Shaping a minibinder against an Actinomycetes nucleotidyl transferase domain

The surface this binder covers combines a hydrophobic patch on a helix, nearby acidic side chains, and loops of mixed character. It belongs to a polymerase nucleotidyl transferase domain-containing protein from an Actinomycetes bacterium.

Target sequence: MGLRRQPRRLGRLSGPVGRRVRRHRHDLVAAAADHRVKNLRMFGSVARGEDRPDSDVDPLADLPPGLSLFGLGKVEAELEAILGSRVDLIPAGDLKPGARARAERDLVAL

Starting binder, 65 residues: MDIEMEIRIRREGNDLEFEARFRRLRDDDPFERVMFGRTPGDSAAILAEFRPLAERYAEKLARYF

A model of the two together, with the target as the first chain:
């Protein structure tokens, strides 16, 4: 259960897309949970408040076993509809160690 | 993008099964990933839906993996 991790800094999501993520936080988490996608986390420029109004969103998440590309596409489309930005879910379990270490420095749990 | 993608489609009963194989053939950073899908429908409509999803996933692999 990734929701038990404390966020590093809740005040980060301060850019224009980050504020939309913060505003819709509950809806995003609920929609993901409906698809058994858990532990949504922001990282990178959106987490740091360095995003632009047209920035894509690439959240980390724990995907359920056996989620197909069709299933992944459905979740992303639903999150995009809520957020108004392109959403590319990144499976946390598949990150290489170097990429994982970089992402972990900026994590903001939802 | 340096990710090679191969899609195979097989009919299994009333469903179509998809296998998308993603491959980076580099001596210094090779890998292989296989993703599956299963859905009812005809092959033309399903391929039109599946291909953009597979391409999008390949972009993630190139960027983050």
């Amino acid at each position: 259960m990734g929701l038990r991790r404390q966020p590093r800094r809740l005040g980060r999501l301060s850019g224009p897309v980050g504020r939309r993520v913060r505003r819709h936080r509950h809806d995003l988490v609920a929609a993901a949970a409906d698809h058994r996608v858990k532990n949504l986390r922001m990282f990178g420029s959106v987490a740091r408040g360095e995003d632009r109004p047209d920035s894509d969103v690439d959240p980390l998440a724990d995907l359920p076993p056996g989620l197909s590309l069709f299933g992944l596409g459905k979740v992303e489309a639903e999150l995009e509809a809520i957020l108004g930005s392109r959403v590319d879910l990144i499976p946390a379990g598949d990150l290489k160690p170097g990429a994982r270490a970089r992402a972990e420095r900026d994590l903001v749990a939802l | 993008m340096d990710i090679e993608m191969e899609i195979r489609i097989r009919r299994e009963g009333n469903d179509l099964e998809f296998e998308a194989r993603f491959r980076r053939l580099r001596d210094d950073d090779p890998f292989e990933r296989v993703m599956f899908g299963r859905t009812p429908g005809d092959s033309a409509a399903i391929l039109a839906e599946f291909r953009p999803l597979a391409e999008r996933y390949a972009e993630k692999l190139a960027r983050y993996f």

All structures and binding effects here are computed, not measured. Each trial mutates the working design, meaning the best binder so far, and is compared with it. Residues belong to the binder unless labelled as the target's.

1. With histidine in place of Arg33 and tryptophan in place of both Met35 and Arg56, predicted binding is greatly reduced. No reliable pose emerges. Arg33 normally pairs with target Asp94, and Arg56 with target Glu76, Glu80 and Asp88, so losing those salt bridges is a plausible cause.

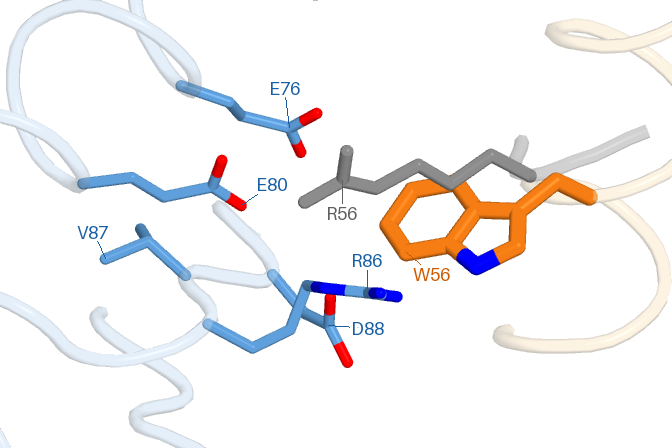
Tryptophan in place of Arg56 near target Glu76, Glu80 and Asp88, with the old side chain gray, the new orange and target residues blue. Here and below, any dashes link polar atoms that lie close in one sampled model; a bond that most other predictions lack is treated as absent in the text.

2. Following mutation to tyrosine in place of Phe36, serine in place of Thr39 and phenylalanine in place of Tyr64, the binder is predicted to bind more strongly, and all three carry forward. In strand 3, Tyr36 gains a backbone-to-backbone hydrogen bond with target Leu69, while Ser39 stays against target Phe70. On the helix, Phe64 keeps target Phe43 and Ile90 but loses the hydrogen bond to target Asp58. No single mutation can claim the gain.

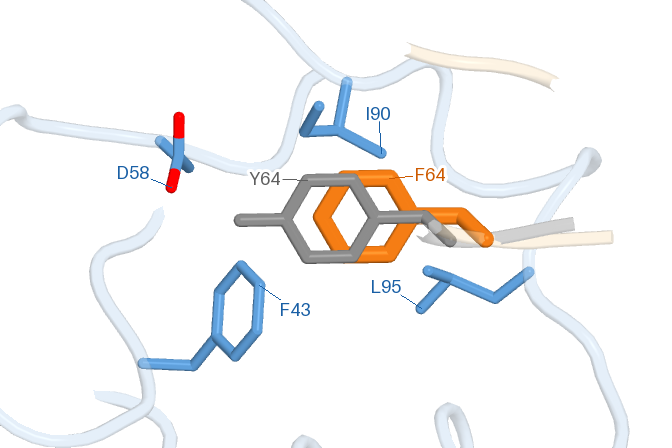
Phenylalanine in place of Tyr64, with target Phe43, Asp58 and Ile90.

3. Checked in silico, arginine in place of Tyr36 looks like a downgrade. The backbone bond to target Leu69 survives, but Ser39 leaves target Phe70. An aromatic residue may support this strand better.

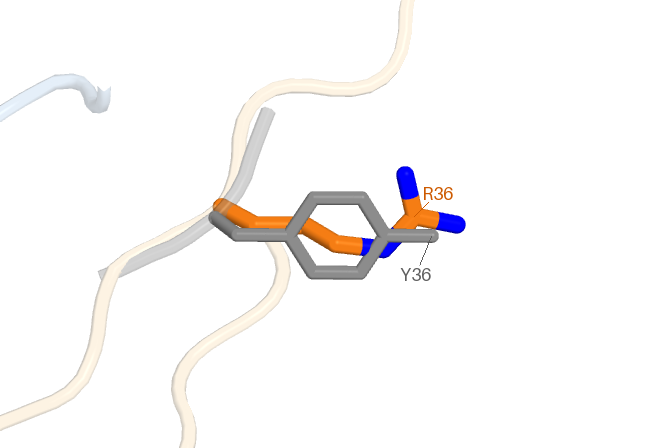
Arginine in place of Tyr36, with no target residue close enough to draw.

4. The variant assessed here has leucine in place of both Phe18 and Phe65, tryptophan in place of Met35 and histidine in place of Arg38, and its computed binding is far stronger. It becomes the working design. Where Met35 meets only target Leu69, the broad Trp35 ring also covers target Leu63, Ser68, Leu72 and Pro91, which probably contributes. Leu18 keeps target Phe70, His38 remains peripheral, and Leu65 rests against target Lys96 instead of target Asp94.

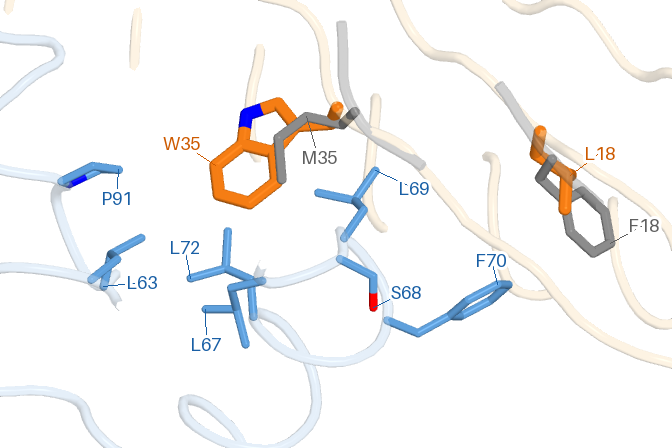
Tryptophan in place of Met35 and leucine in place of Phe18, with target Leu63, Leu69, Phe70 and Leu72.

5. Let's talk about glutamine in place of Glu19. It leaves predicted binding about the same and is not kept. Neither side chain makes lasting contact with the target from this strand 2 position.

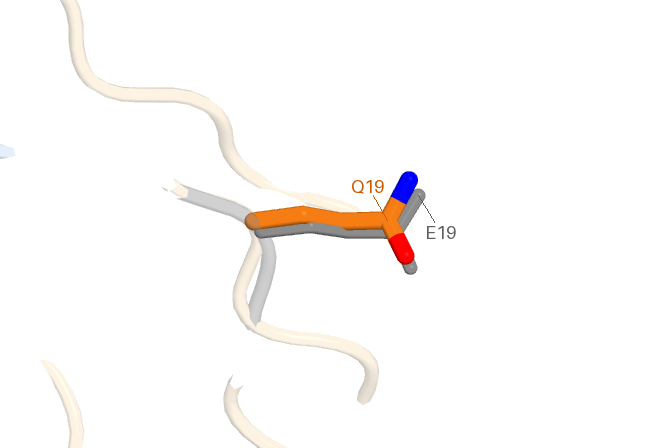
Glutamine in place of Glu19, with no target residue within drawing range.

6. With lysine in place of Tyr57, binding is presumably reduced. This helix position trades contact with target Pro91 and Asp94 for packing against target Leu69 and Leu72 and salt bridges to target Glu76 and Asp88. Arg56 and Lys60 both lose target Glu76, suggesting that the added charge competes with them.

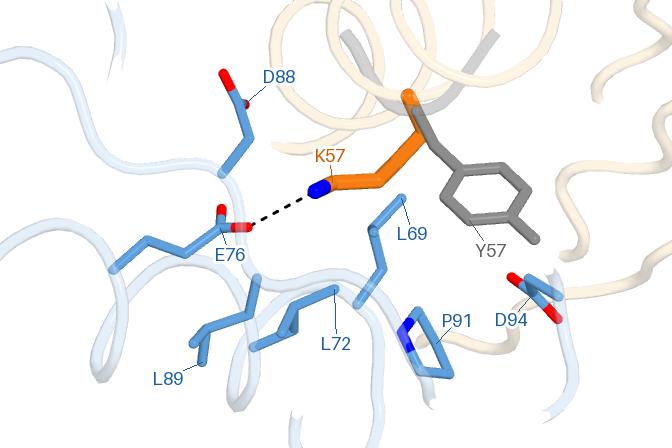
Lysine in place of Tyr57, with target Glu76, Asp88, Pro91 and Asp94.

7. Given isoleucine in place of Ala20, lysine in place of Glu49 and alanine in place of Leu53, the binder is expected to bind more weakly. Ile20 only grazes target Leu69, and Lys49 retains target Phe70. Ala53 and Leu18 lose that ring, and Tyr36 loses its backbone bond, so the hydrophobic patch seems less well held.

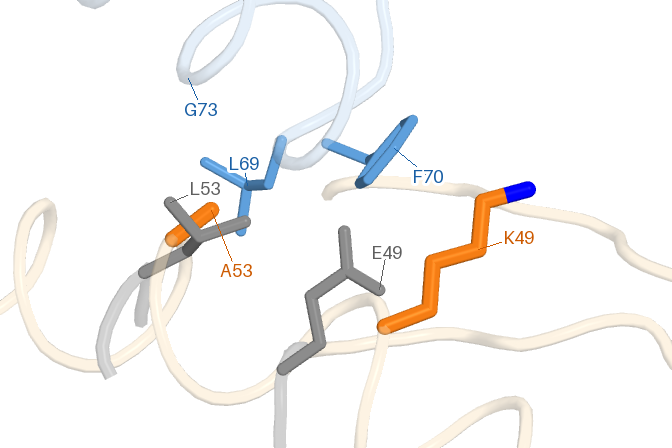
Alanine in place of Leu53 and lysine in place of Glu49, with target Leu69 and Phe70.

8. Modelling methionine in place of Ala54 points to a major downgrade. Either residue merely brushes target Leu69, yet Leu18 loses target Phe70 and Tyr57 loses target Pro91. Extra bulk may disturb how the binder's helix sits.

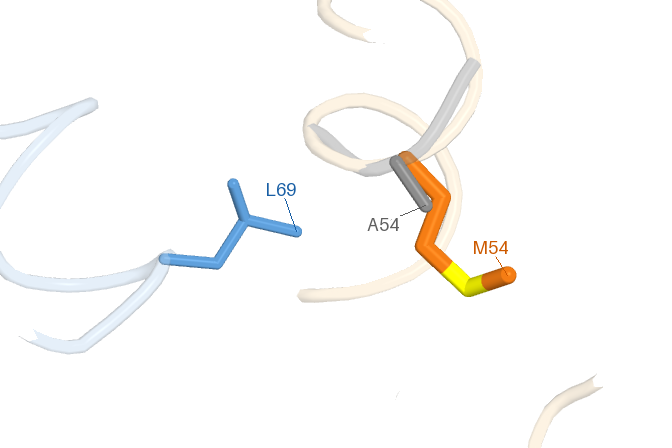
Methionine in place of Ala54, with target Leu69.

9. This variant has phenylalanine in place of Glu49, valine in place of Tyr57 and methionine in place of both Lys60 and Phe64, and its predicted binding is far weaker. The complex cannot be modelled with confidence. Methionine cannot reproduce Lys60's salt bridge to target Glu76, one of several possible causes.

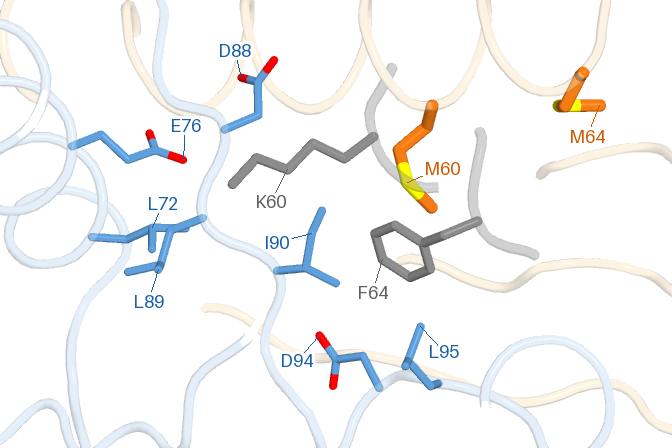
Methionine in place of Lys60 and Phe64, overlaid on the earlier pose, with target Glu76, Asp88 and Ile90.

10. Consider glutamate in place of Asp29, methionine in place of Arg33 and phenylalanine in place of Leu65. Together they hurt modelled binding. Loop residue 29 swaps its salt bridge with target Lys96 for a backbone hydrogen bond, and Met33 touches target Asp94 without pairing charges. Phe65's packing against target Asp94 and Leu95 apparently does not compensate.

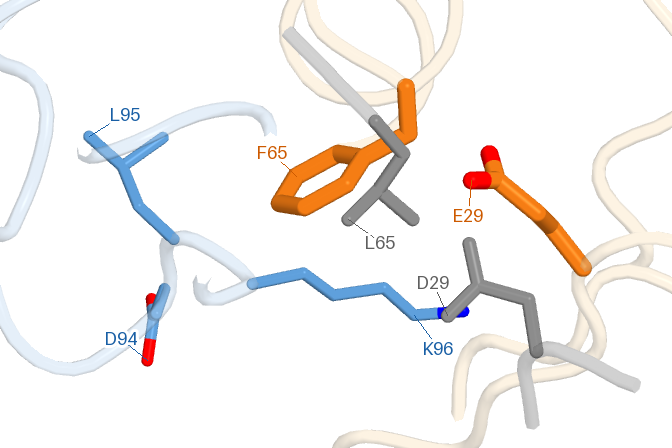
Phenylalanine in place of Leu65 and glutamate in place of Asp29, with target Asp94, Leu95 and Lys96.

11. With phenylalanine in place of Leu18, tryptophan in place of Lys60 and isoleucine in place of Phe64, predicted binding falls sharply. Trp60 lies against target Ile90, Asp94 and Leu95, giving up the salt bridge to target Glu76 and the hydrogen bond to target Leu89's backbone. Ile64 loses target Ile90, while Phe18 still meets target Phe70. Any of the three could contribute.

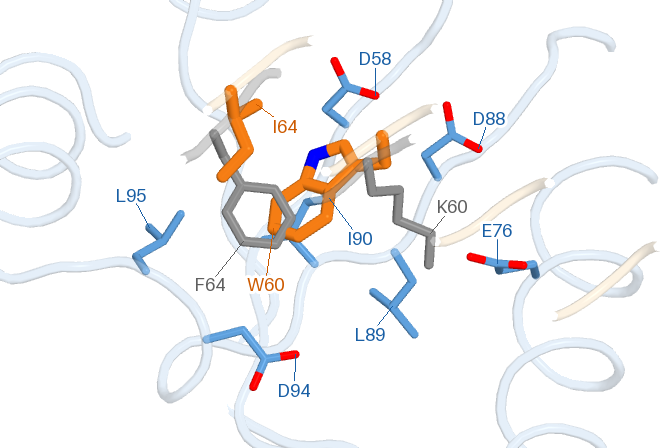
Tryptophan in place of Lys60 and isoleucine in place of Phe64, with target Glu76, Leu89, Ile90 and Leu95.

12. Following mutation to phenylalanine in place of Leu53, the binder is predicted to bind much more weakly. The ring keeps target Leu69 and Phe70 and reaches target Gly73, but Leu18, Tyr57 and Phe64 each lose packing. It may be too bulky to let its neighbours settle.

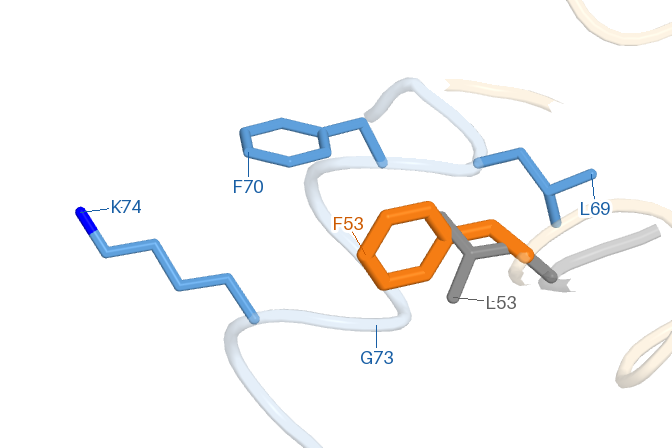
Phenylalanine in place of Leu53, with target Leu69, Phe70 and Gly73.

13. Checked in silico, methionine in place of Trp35, threonine in place of Ser39 and tyrosine in place of Phe64 look like a large downgrade. Thr39 regains target Phe70 and Tyr64 its hydrogen bond to target Asp58, but Met35 reaches only target Leu69. Losing tryptophan's wide coverage is a likely explanation, though it is not isolated here.

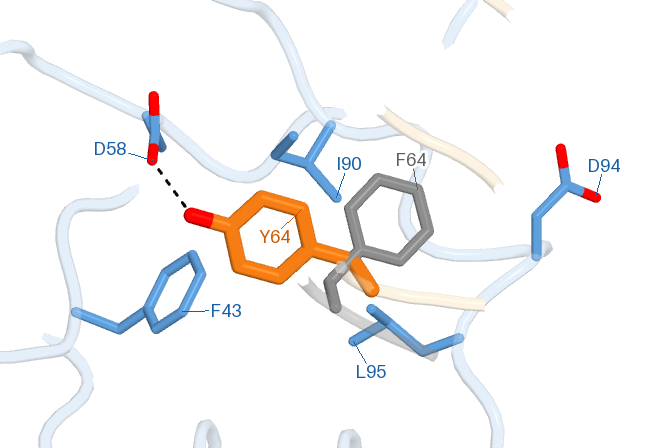
Tyrosine in place of Phe64, with target Phe43, Asp58 and Ile90.

14. Here the variant has methionine in place of Phe31, arginine in place of Leu53 and lysine in place of Arg63, and its computed binding is weaker than the working design's. Met31 loses target Asp94, and Lys63 lacks arginine's salt bridges to target Asp58 and Asp88. Arg53 still meets target Leu69 and Phe70, where its charge may be poorly accommodated.

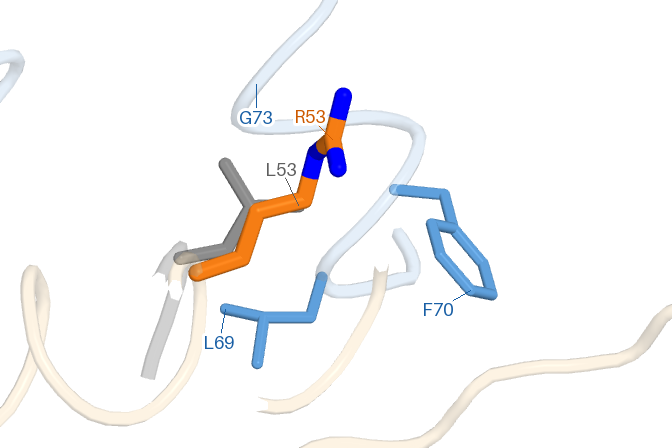
Arginine in place of Leu53, with target Leu69, Phe70 and Gly73.

15. Let's turn to isoleucine in place of Arg33, arginine in place of Trp35 and leucine in place of Glu49. They badly hurt predicted binding, leaving no dependable pose. Plausible costs are removing the charge that pairs with target Asp94 and putting one among the target leucines that Trp35 covers.

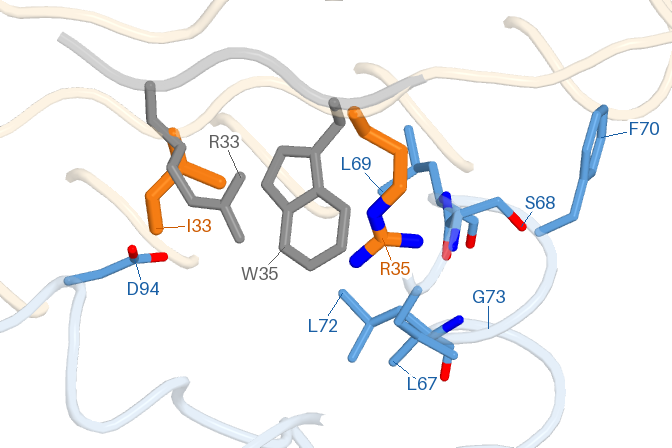
Arginine in place of Trp35 and isoleucine in place of Arg33, overlaid on the earlier pose, with target Leu69, Leu72 and Asp94.

16. With phenylalanine in place of Leu18 alone, binding is presumably much reduced. Both residues reach target Phe70 from strand 2, but target Leu69 now loses its backbone bond with Tyr36 and its contact with Leu53, meeting Phe22 and Tyr57 instead. The larger side chain seems to shift the fit around this patch.

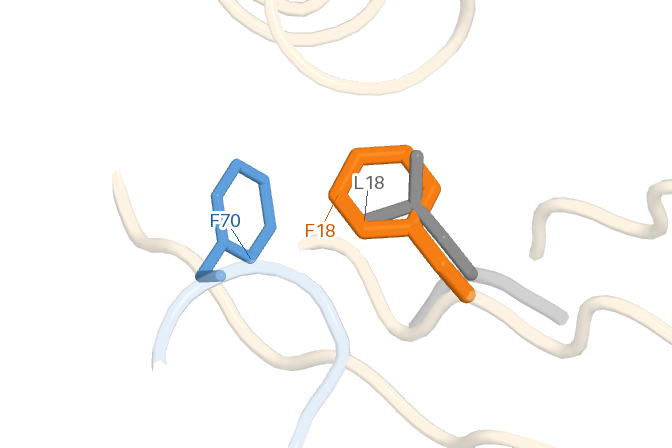
Phenylalanine in place of Leu18, with target Phe70.

17. Given valine in place of Ile46, the binder is expected to bind more strongly, and the mutation is kept. Both helix residues only skim target Phe70, so direct contact does not explain the gain. The fit may adjust elsewhere: Ser39 gains target Phe70, Phe31 target Lys96 and Lys60 packing with target Leu89, while Tyr57 and Phe64 lose some packing.

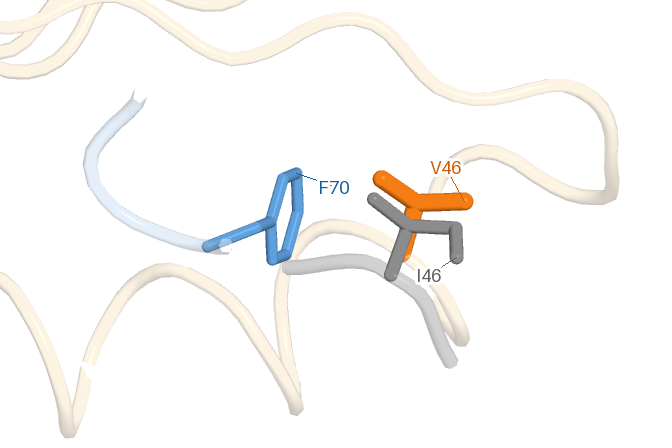
Valine in place of Ile46, with target Phe70.

18. Modelled together, tyrosine in place of both Ser39 and Val46 and arginine in place of Lys60 look like a severe downgrade. Arg60 preserves most of lysine's contacts and adds a salt bridge to target Asp88. Neither tyrosine settles against target Phe70, perhaps because the rings are too large there.

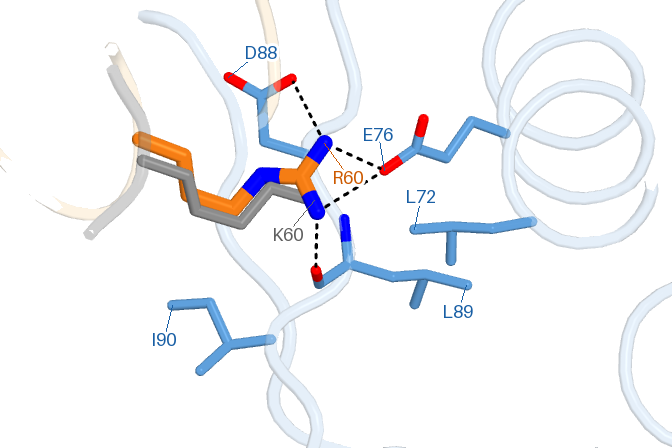
Arginine in place of Lys60, with target Glu76, Asp88 and Leu89.

The best design comes from trial 17 and includes the mutations of trials 2 and 4. Its predicted binding is far stronger than the starting binder's.

Final sequence: MDIEMEIRIRREGNDLELEARFRRLRDDDPFERVWYGHSPGDSAAVLAEFRPLAERYAEKLARFL

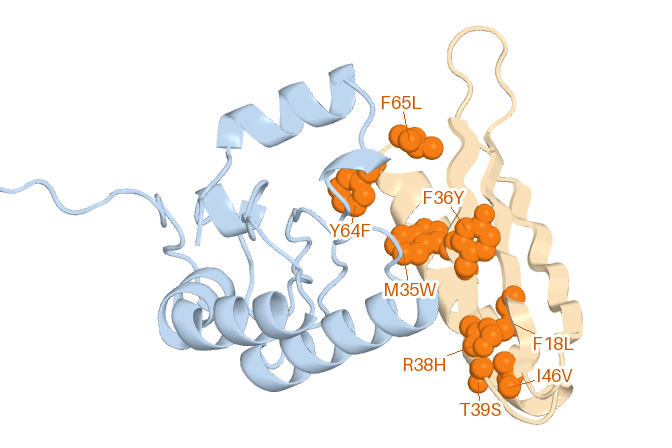
The final complex, with the target pale blue, the binder pale orange and side chains that differ from the start as orange spheres.

The predictions favor a closely fitted hydrophobic cover over target Leu69 and Phe70: broad Trp35, medium-sized Leu18 and Leu53, and Phe50, with aromatic Tyr36 supplying a backbone hydrogen bond. Position 54 does better as alanine than methionine, and position 46 as valine than isoleucine.

Beyond that patch, they favor positive side chains facing the target's acids, with Arg33, Arg56, Lys60 and Arg63 forming salt bridges. Asp29 pairs with target Lys96, and Phe64 covers target Phe43 and Ile90. The evidence for these positions comes from combined mutations, so it is less certain. The predictions argue against stripping those charges, putting phenylalanine at 18 or 53, or adding positive charge at 36 or 57, and probably at 35 or 53.